# Fitting a minibinder to a Vibrio conjugal transfer protein

The surface covered by this 81-residue minibinder lay across helices and loops of a conjugal transfer protein from Vibrio. It mixed hydrophobic valine, leucine and isoleucine side chains with polar and charged groups.

Target sequence: MMDIDQYSHCIYQVHPTTIEQVIKNESNFRPLAINVNALPNQKPPRITQPKTKQEAIQLANYYVSLGHSVDLGLMQINSKNLAPFGVSIADMFTPCKNIHVGSSILFQAISAPSKSIQNQALRCKSPCLTTTPAVRIEDLEMGMSKST

Starting binder: MSKLVKILREKIQELPEDKDISEEEAEEIVDKAYKEYGKDKKGKISKKRFYRKYKKAKKLFKKDPKNPKQGLKIFIFLLRN

Modelled complex:
Amino acid sequence: MMDIDQYSHCIYQVHPTTIEQVIKNESNFRPLAINVNALPNQKPPRITQPKTKQEAIQLANYYVSLGHSVDLGLMQINSKNLAPFGVSIADMFTPCKNIHVGSSILFQAISAPSKSIQNQALRCKSPCLTTTPAVRIEDLEMGMSKST
Amino acid sequence: MSKLVKILREKIQELPEDKDISEEEAEEIVDKAYKEYGKDKKGKISKKRFYRKYKKAKKLFKKDPKNPKQGLKIFIFLLRN
């Protein structure tokens, strides 16, 4: 039902059909989906899915405060992966931000550099080659493609 | 888990970009990656959890039957998350 093309500007360097497949598999296109991961030697908690963004944020924060990790939003981004991207739990319930982070994680998994590439990157502190405009997380607040 | 993801990424990067692989070839890559990971005594990942995530990824590339390489990419996502 979701038209991934309206979020194409949110996707980082991964084919939109792949992103759509992940969204369908992980959340069935539900932007407020939450899954709470189990603590060691325990079954995962069963929760009632939130109906509002504020409920989603409160529920996610509550379980994180208890020591759980949580999977958040359209692509089910794990709460332990947020800090490297400088994003909050709340951000993950905004579709465009969720898709941007999720596609970035998938891109990194596919194309991460070797050890030798890491050494080359250290020699160049600024972007040595800026081929495409960077999409900043702040610019993703809209959550939809701008056609107007 | 990050070490296992690294092994899988390296094996996928060795594949030609424009060549499709068979489902059997994809499964072989997964099995070899798990075996290579097990050689390192620095923490083992549950075999049950690893292959459960692989079965989940297989459902996705079964919906796109000409792209087992895409299924491996999705599998890596599931492992990192």
């Amino acid at each position: 039902m979701m038209d991934i093309d309206q979020y194409s500007h949110c996707i980082y360097q991964v084919h939109p059909t792949t992103i759509e497949q992940v969204i369908k598999n992980e959340s069935n296109f539900r932007p407020l989906a939450i899954n709470v991961n189990a603590l060691p030697n325990q079954k995962p908690p069963r929760i009632t899915q939130p109906k509002t963004k504020q409920e989603a944020i409160q529920l996610a924060n509550y379980y994180v405060s208890l020591g759980h990790s949580v999977d958040l939003g359209l692509m089910q981004i794990n709460s332990k992966n947020l800090a490297p991207f400088g994003v909050s739990i709340a951000d993950m319930f905004t579709p465009c931000k969720n898709i941007h982070v999720g596609s970035s994680i998938l891109f990194q998994a596919i194309s991460a550099p070797s050890k030798s590439i890491q050494n080359q990157a250290l020699r160049c502190k600024s972007p040595c080659l800026t081929t495409t405009p960077a999409v900043r997380i702040e610019d993703l607040e809209m959550g939809m493609s701008k056609s107007t | 888990m990050s070490k296992l993801v690294k092994i899988l990424r390296e094996k996928i990067q060795e594949l030609p970009e424009d060549k499709d692989i068979s489902e059997e070839e994809a499964e072989e890559i997964v099995d070899k990656a798990y075996k290579e990971y097990g050689k390192d005594k620095k923490g083992k990942i549950s075999k049950k959890r690893f292959y459960r995530k692989y079965k989940k990824a297989k459902k996705l590339f079964k919906k796109d039957p000409k792209n087992p390489k895409q299924g491996l990419k999705i599998f890596i996502f599931l492992l990192r998350n």

Each step made one or two replacements in the parent sequence, the best design up to that point. All structures and changes in binding came from computation, not experiment.

## Step 1: R80M

The binder's Arg80, in helix 4, rested against target Ile105 and Ala109. With methionine there, predicted affinity rose, and R80M entered the parent sequence. Met80 touched target Gln108 and Ala109, and its backbone hydrogen-bonded to the target's Asn81. An uncharged, flexible chain may suit this partly nonpolar patch better.

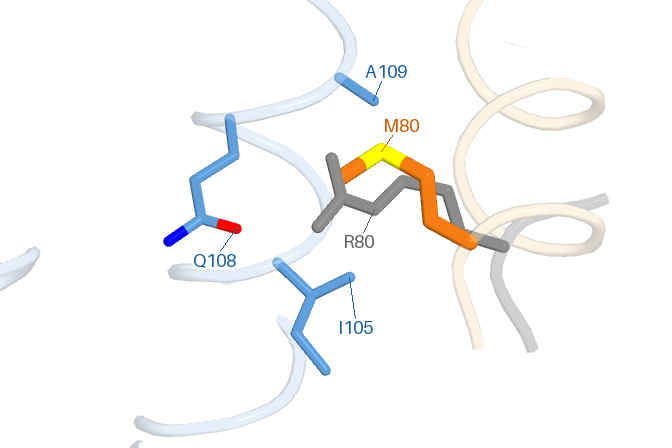
R80M beside target Ile105, Gln108 and Ala109, with the old side chain gray, the new one orange and target residues blue. Dashes in these pictures mark polar contacts in a single prediction; the text follows the consensus of the predictions, so the two can differ.

## Step 2: Q70M/K73R

In helix 4, binder Gln70 hydrogen-bonded to target Thr18, and binder Lys73 leaned on target Ile110. The replacements were predicted to be harmless, but were not kept. Met70 only grazed Thr18, Arg73 stayed on Ile110, and binder Arg9 gained a hydrogen bond to the target's Ser111 backbone. Losses and gains may have balanced.

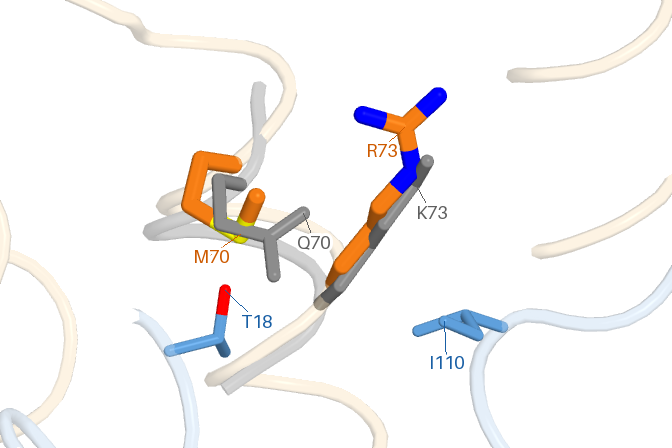
Q70M/K73R with target Thr18 and Ile110.

## Step 3: K73W/F77V

Binder Lys73 touched target Ile110, while Phe77, a turn further along, sat among target Val22, Gly102, Ile105 and Leu106. Predicted affinity fell sharply, and the pair was dropped. No reliable bound structure emerged. A bulky tryptophan, an undersized valine or both could have spoiled the fit.

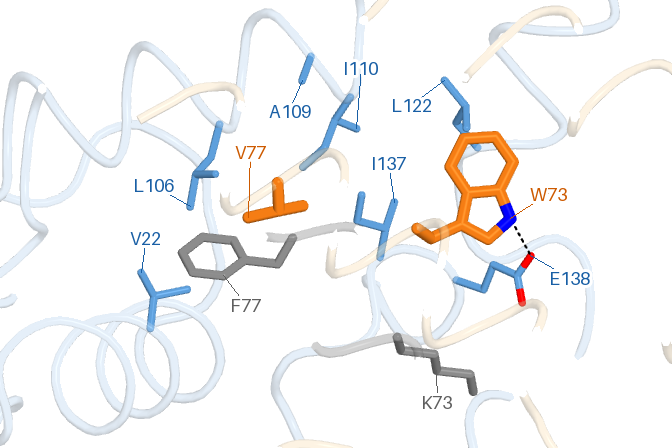
K73W/F77V with target residues including Val22, Leu106 and Ile110.

## Step 4: D64N/M80R

Asp64, in a binder loop, brushed target Gln21, and Met80 met target Asn81, Gln108 and Ala109. This variant was predicted to bind more weakly and was set aside. Asn64 made no lasting contact. Arg80 touched target Ile105 and hydrogen-bonded to Gln108, but lacked the backbone bond. Given step 1, restoring arginine was the likelier cause.

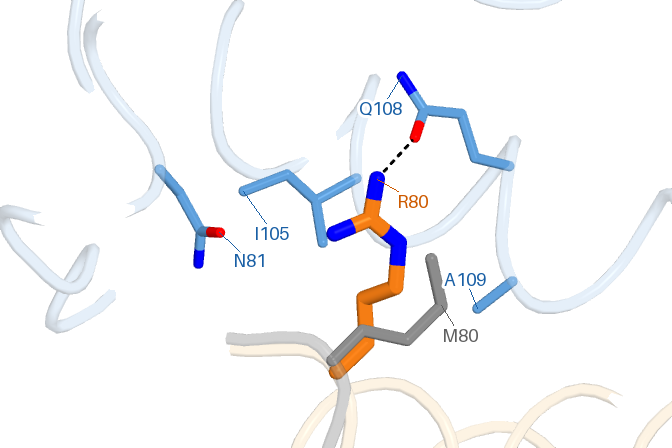
M80R with target Asn81, Ile105, Gln108 and Ala109.

## Step 5: Q13S

Gln13, in the binder's first helix, lay against target Ala112 and Pro113. Serine left predicted affinity about the same, so the parent sequence stood. Ser13 reached only Pro113, while binder Arg9 again bonded to the target's Ser111 backbone. Glutamine's extra reach seemed dispensable.

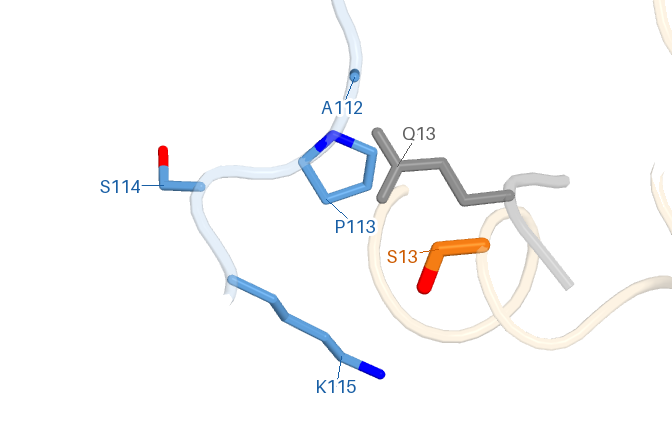
Q13S with target Ala112, Pro113, Ser114 and Lys115.

## Step 6: R9K/M80Q

Binder Arg9, in helix 1, hydrogen-bonded to the backbone of target Gln108, a residue that binder Met80 also touched. Together the replacements were predicted to weaken binding, and they were discarded. The complex was too uncertain to read. Polar glutamine may have been a poor substitute for methionine, but its effect was not isolated.

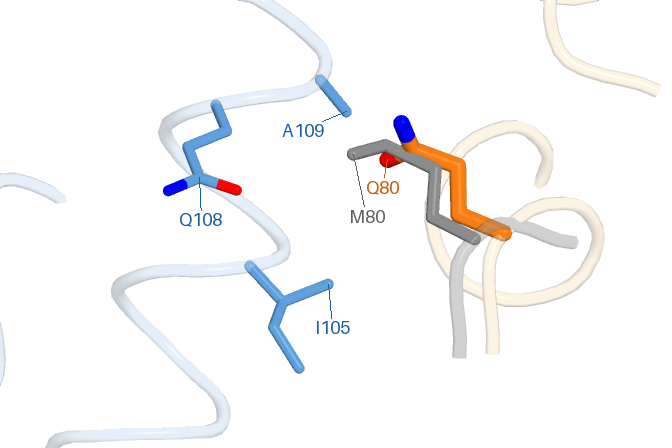
M80Q with target Ile105, Gln108 and Ala109.

## Step 7: K56I/L60A

From binder helix 3, Lys56 formed a salt bridge with target Glu26, and Leu60 rested on target Gln21 and Asn25. Predicted affinity was lower, so neither replacement stayed. The binder could not be placed with confidence, though isoleucine cannot form a salt bridge and alanine covers little surface. Either loss might have mattered.

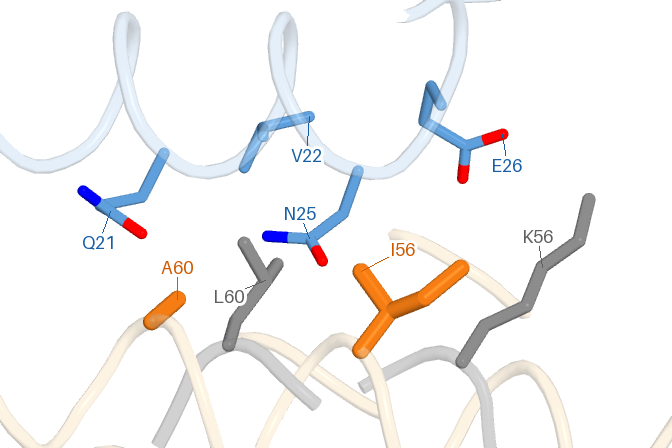
K56I/L60A with target Gln21, Val22, Asn25 and Glu26.

## Step 8: F77V

Here valine alone replaced binder Phe77, which contacted target Val22, Gly102, Ile105 and Leu106. The change was predicted to be harmful and was rejected. No dependable binding arrangement appeared, but valine was probably too short to fill the ring's hydrophobic site. The larger fall in step 3 suggested that K73W had added harm there.

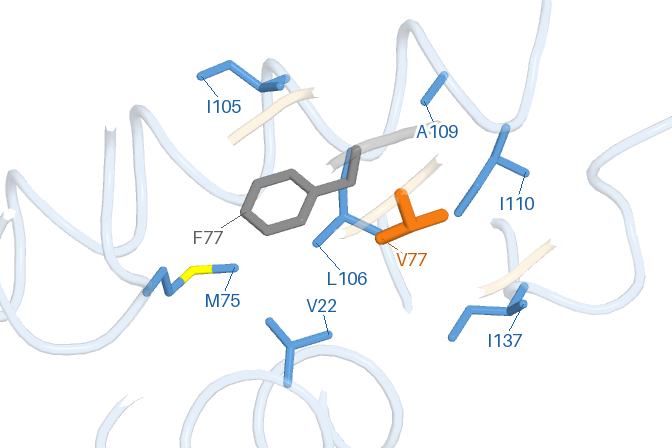
F77V with target residues including Val22, Met75, Ile105 and Leu106.

## Step 9: F77Y/N81Y

Binder Phe77 occupied that hydrophobic site. The binder's terminal Asn81 hydrogen-bonded to the backbones of target Gln76 and Asn78, touched Ile77, and bonded through its own backbone to the target's Asn81. The double tyrosine variant was predicted to bind far more weakly and went no further. Its placement was unresolved. Burying a hydroxyl at 77 or disrupting the terminal hydrogen bonds could each have been costly.

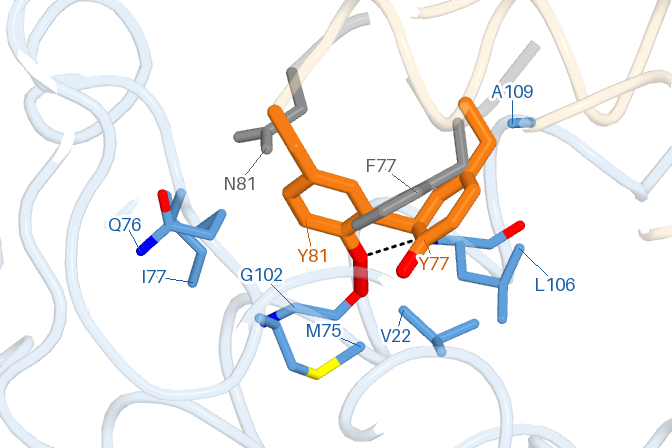
F77Y/N81Y with target residues including Val22, Gln76, Ile77 and Leu106.

## Step 10: E10H

Glu10, in binder helix 1, had no consistent contact with the target. Histidine was predicted to be harmless and was not adopted. It found no partner either, which probably explained the indifference, although binder Ile74 picked up a contact with target Leu106.

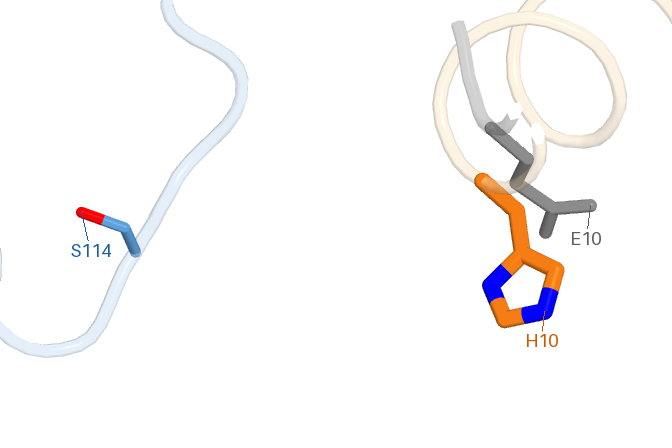
E10H with target Ser114.

## Step 11: E10D/F77W

These replacements involved the binder's unengaged Glu10 and its Phe77, lodged against target Val22, Gly102, Ile105 and Leu106. Predicted affinity fell, leaving the parent sequence unchanged. Asp10 stayed unengaged, while Trp77 kept the ring's partners and added target Met75. However, binder Asn81 lost its backbone bond to target Asn81, and binder Lys63 came near the like-charged target Lys24. The larger ring may have shifted the binder.

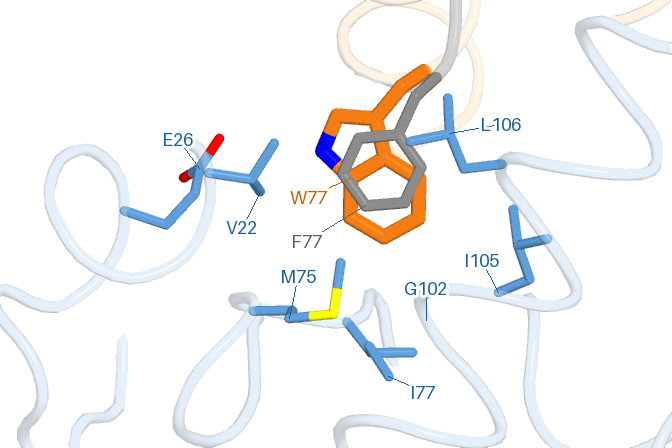
F77W with target residues including Val22, Met75, Ile105 and Leu106.

## Step 12: E10N

Asparagine next replaced binder Glu10, which lacked a regular target partner. Predicted affinity held roughly level, and glutamate remained. Asn10 also formed no stable contact, suggesting that charge here mattered little.

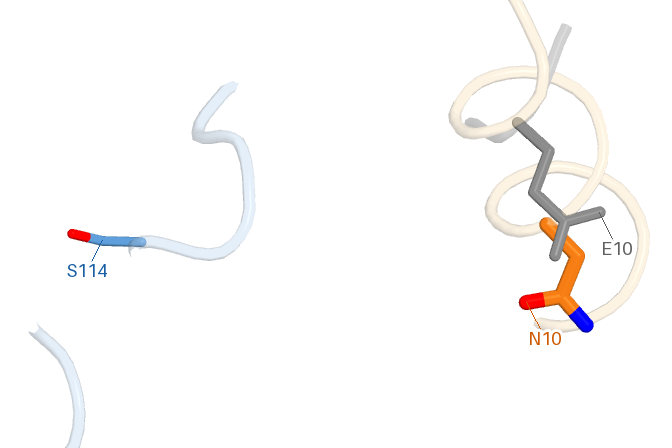
E10N with target Ser114.

## Step 13: R9K/L60V

Binder Arg9 bonded to the target's Gln108 backbone, and binder Leu60 touched target Gln21 and Asn25. The pair was predicted to strengthen binding and joined the parent sequence.

Lys9 hydrogen-bonded to the backbones of target Gln108 and Ser111 and lay against Ala109 and Pro113. Val60 kept leucine's partners and added target Val22, while binder Ile74 met target Leu106. Shorter side chains may have let the helices settle closer, though neither replacement was tested alone. Lysine's presence here cast more suspicion on M80Q in step 6.

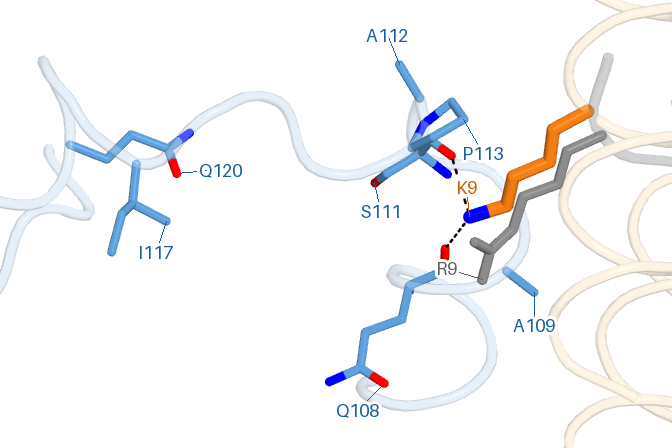
R9K with target residues including Gln108, Ala109, Ser111 and Pro113.

## Step 14: F77W

In the updated parent sequence, Phe77 contacted target Val22, Ile105 and Leu106. With tryptophan as the only change, predicted affinity was lower, so phenylalanine stayed. Trp77 again added target Met75, but binder Lys9 lost its bond to the target's Ser111 backbone. As in step 11, extra bulk seemed to cost a hydrogen bond elsewhere.

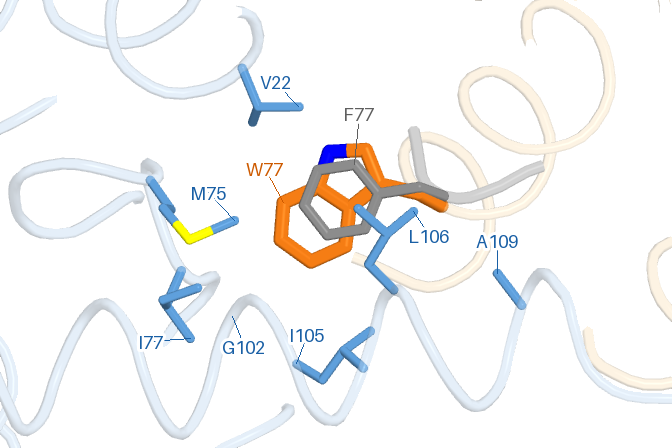
F77W with target residues including Val22, Met75, Leu106 and Ala109.

## Step 15: I74Y/F77N

Ile74 and Phe77 of binder helix 4 both touched target Leu106, with the ring also reaching Val22 and Ile105. Replacing them was predicted to be very harmful, and both were retained. There was no trustworthy complex to inspect. A small polar asparagine probably suited the hydrophobic site poorly, and tyrosine may have added crowding.

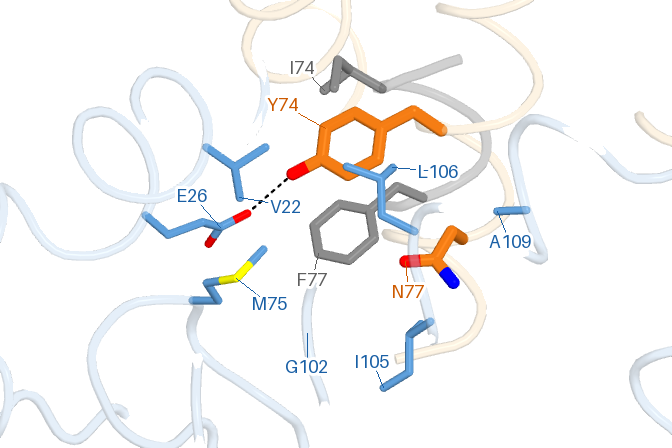
I74Y/F77N with target residues including Val22, Ile105 and Leu106.

## Step 16: K73H/L78Y

Also in helix 4, binder Lys73 lay on target Ile110, while binder Leu78 scarcely reached target Glu26. This variant was predicted to bind far more tightly and became the parent sequence. His73 kept the Ile110 contact. Tyr78 hydrogen-bonded to target Asn25 and Glu26 and rested against the latter. Its longer reach and hydroxyl offered a plausible explanation, but histidine's share could not be separated.

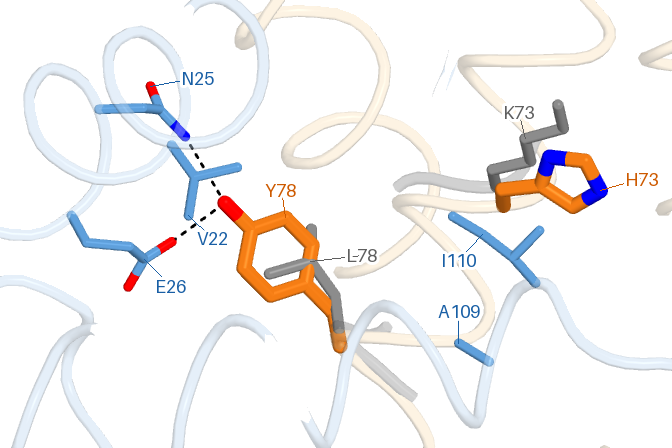
K73H/L78Y with target residues including Asn25, Glu26 and Ile110.

## The resulting design: R9K/L60V/K73H/L78Y/M80R

The best design came from step 16, and its predicted affinity was far higher than that of the starting binder. Its interface was modelled with confidence.

Final binder: MSKLVKILKEKIQELPEDKDISEEEAEEIVDKAYKEYGKDKKGKISKKRFYRKYKKAKKVFKKDPKNPKQGLHIFIFYLMN

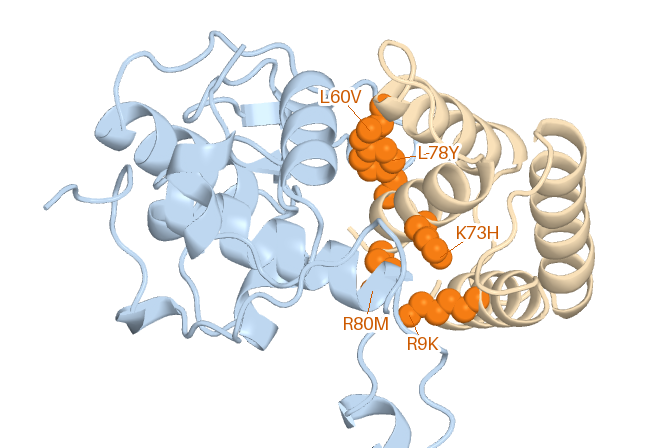
The final complex, with the target pale blue, the binder pale orange and side chains that differ from the start as orange spheres.

## What this target wants from a binder

The predictions favored phenylalanine at binder position 77, against target Val22, Ile105 and Leu106. Nearby, binder His73, Ile74 and Ile76 covered target Ile110, Leu106 and Ala109 respectively, and uncharged methionine was preferred to arginine at 80.

Around that hydrophobic center, the favored design supplied polar partners: Tyr78 for target Asn25 and Glu26, Lys56 for a salt bridge to Glu26, and Lys9 and Asn81 for the target's backbone. A compact valine served at binder position 60. These residues were changed only in pairs, so their individual worth was less certain. Binder positions 10 and 13 tolerated the replacements tried.

The predictions argued against making position 77 smaller, larger or more polar, and against removing the Lys56 salt bridge while trimming position 60 to alanine. They also suggested that an added contact is no gain if the bulk behind it disturbs hydrogen bonds elsewhere.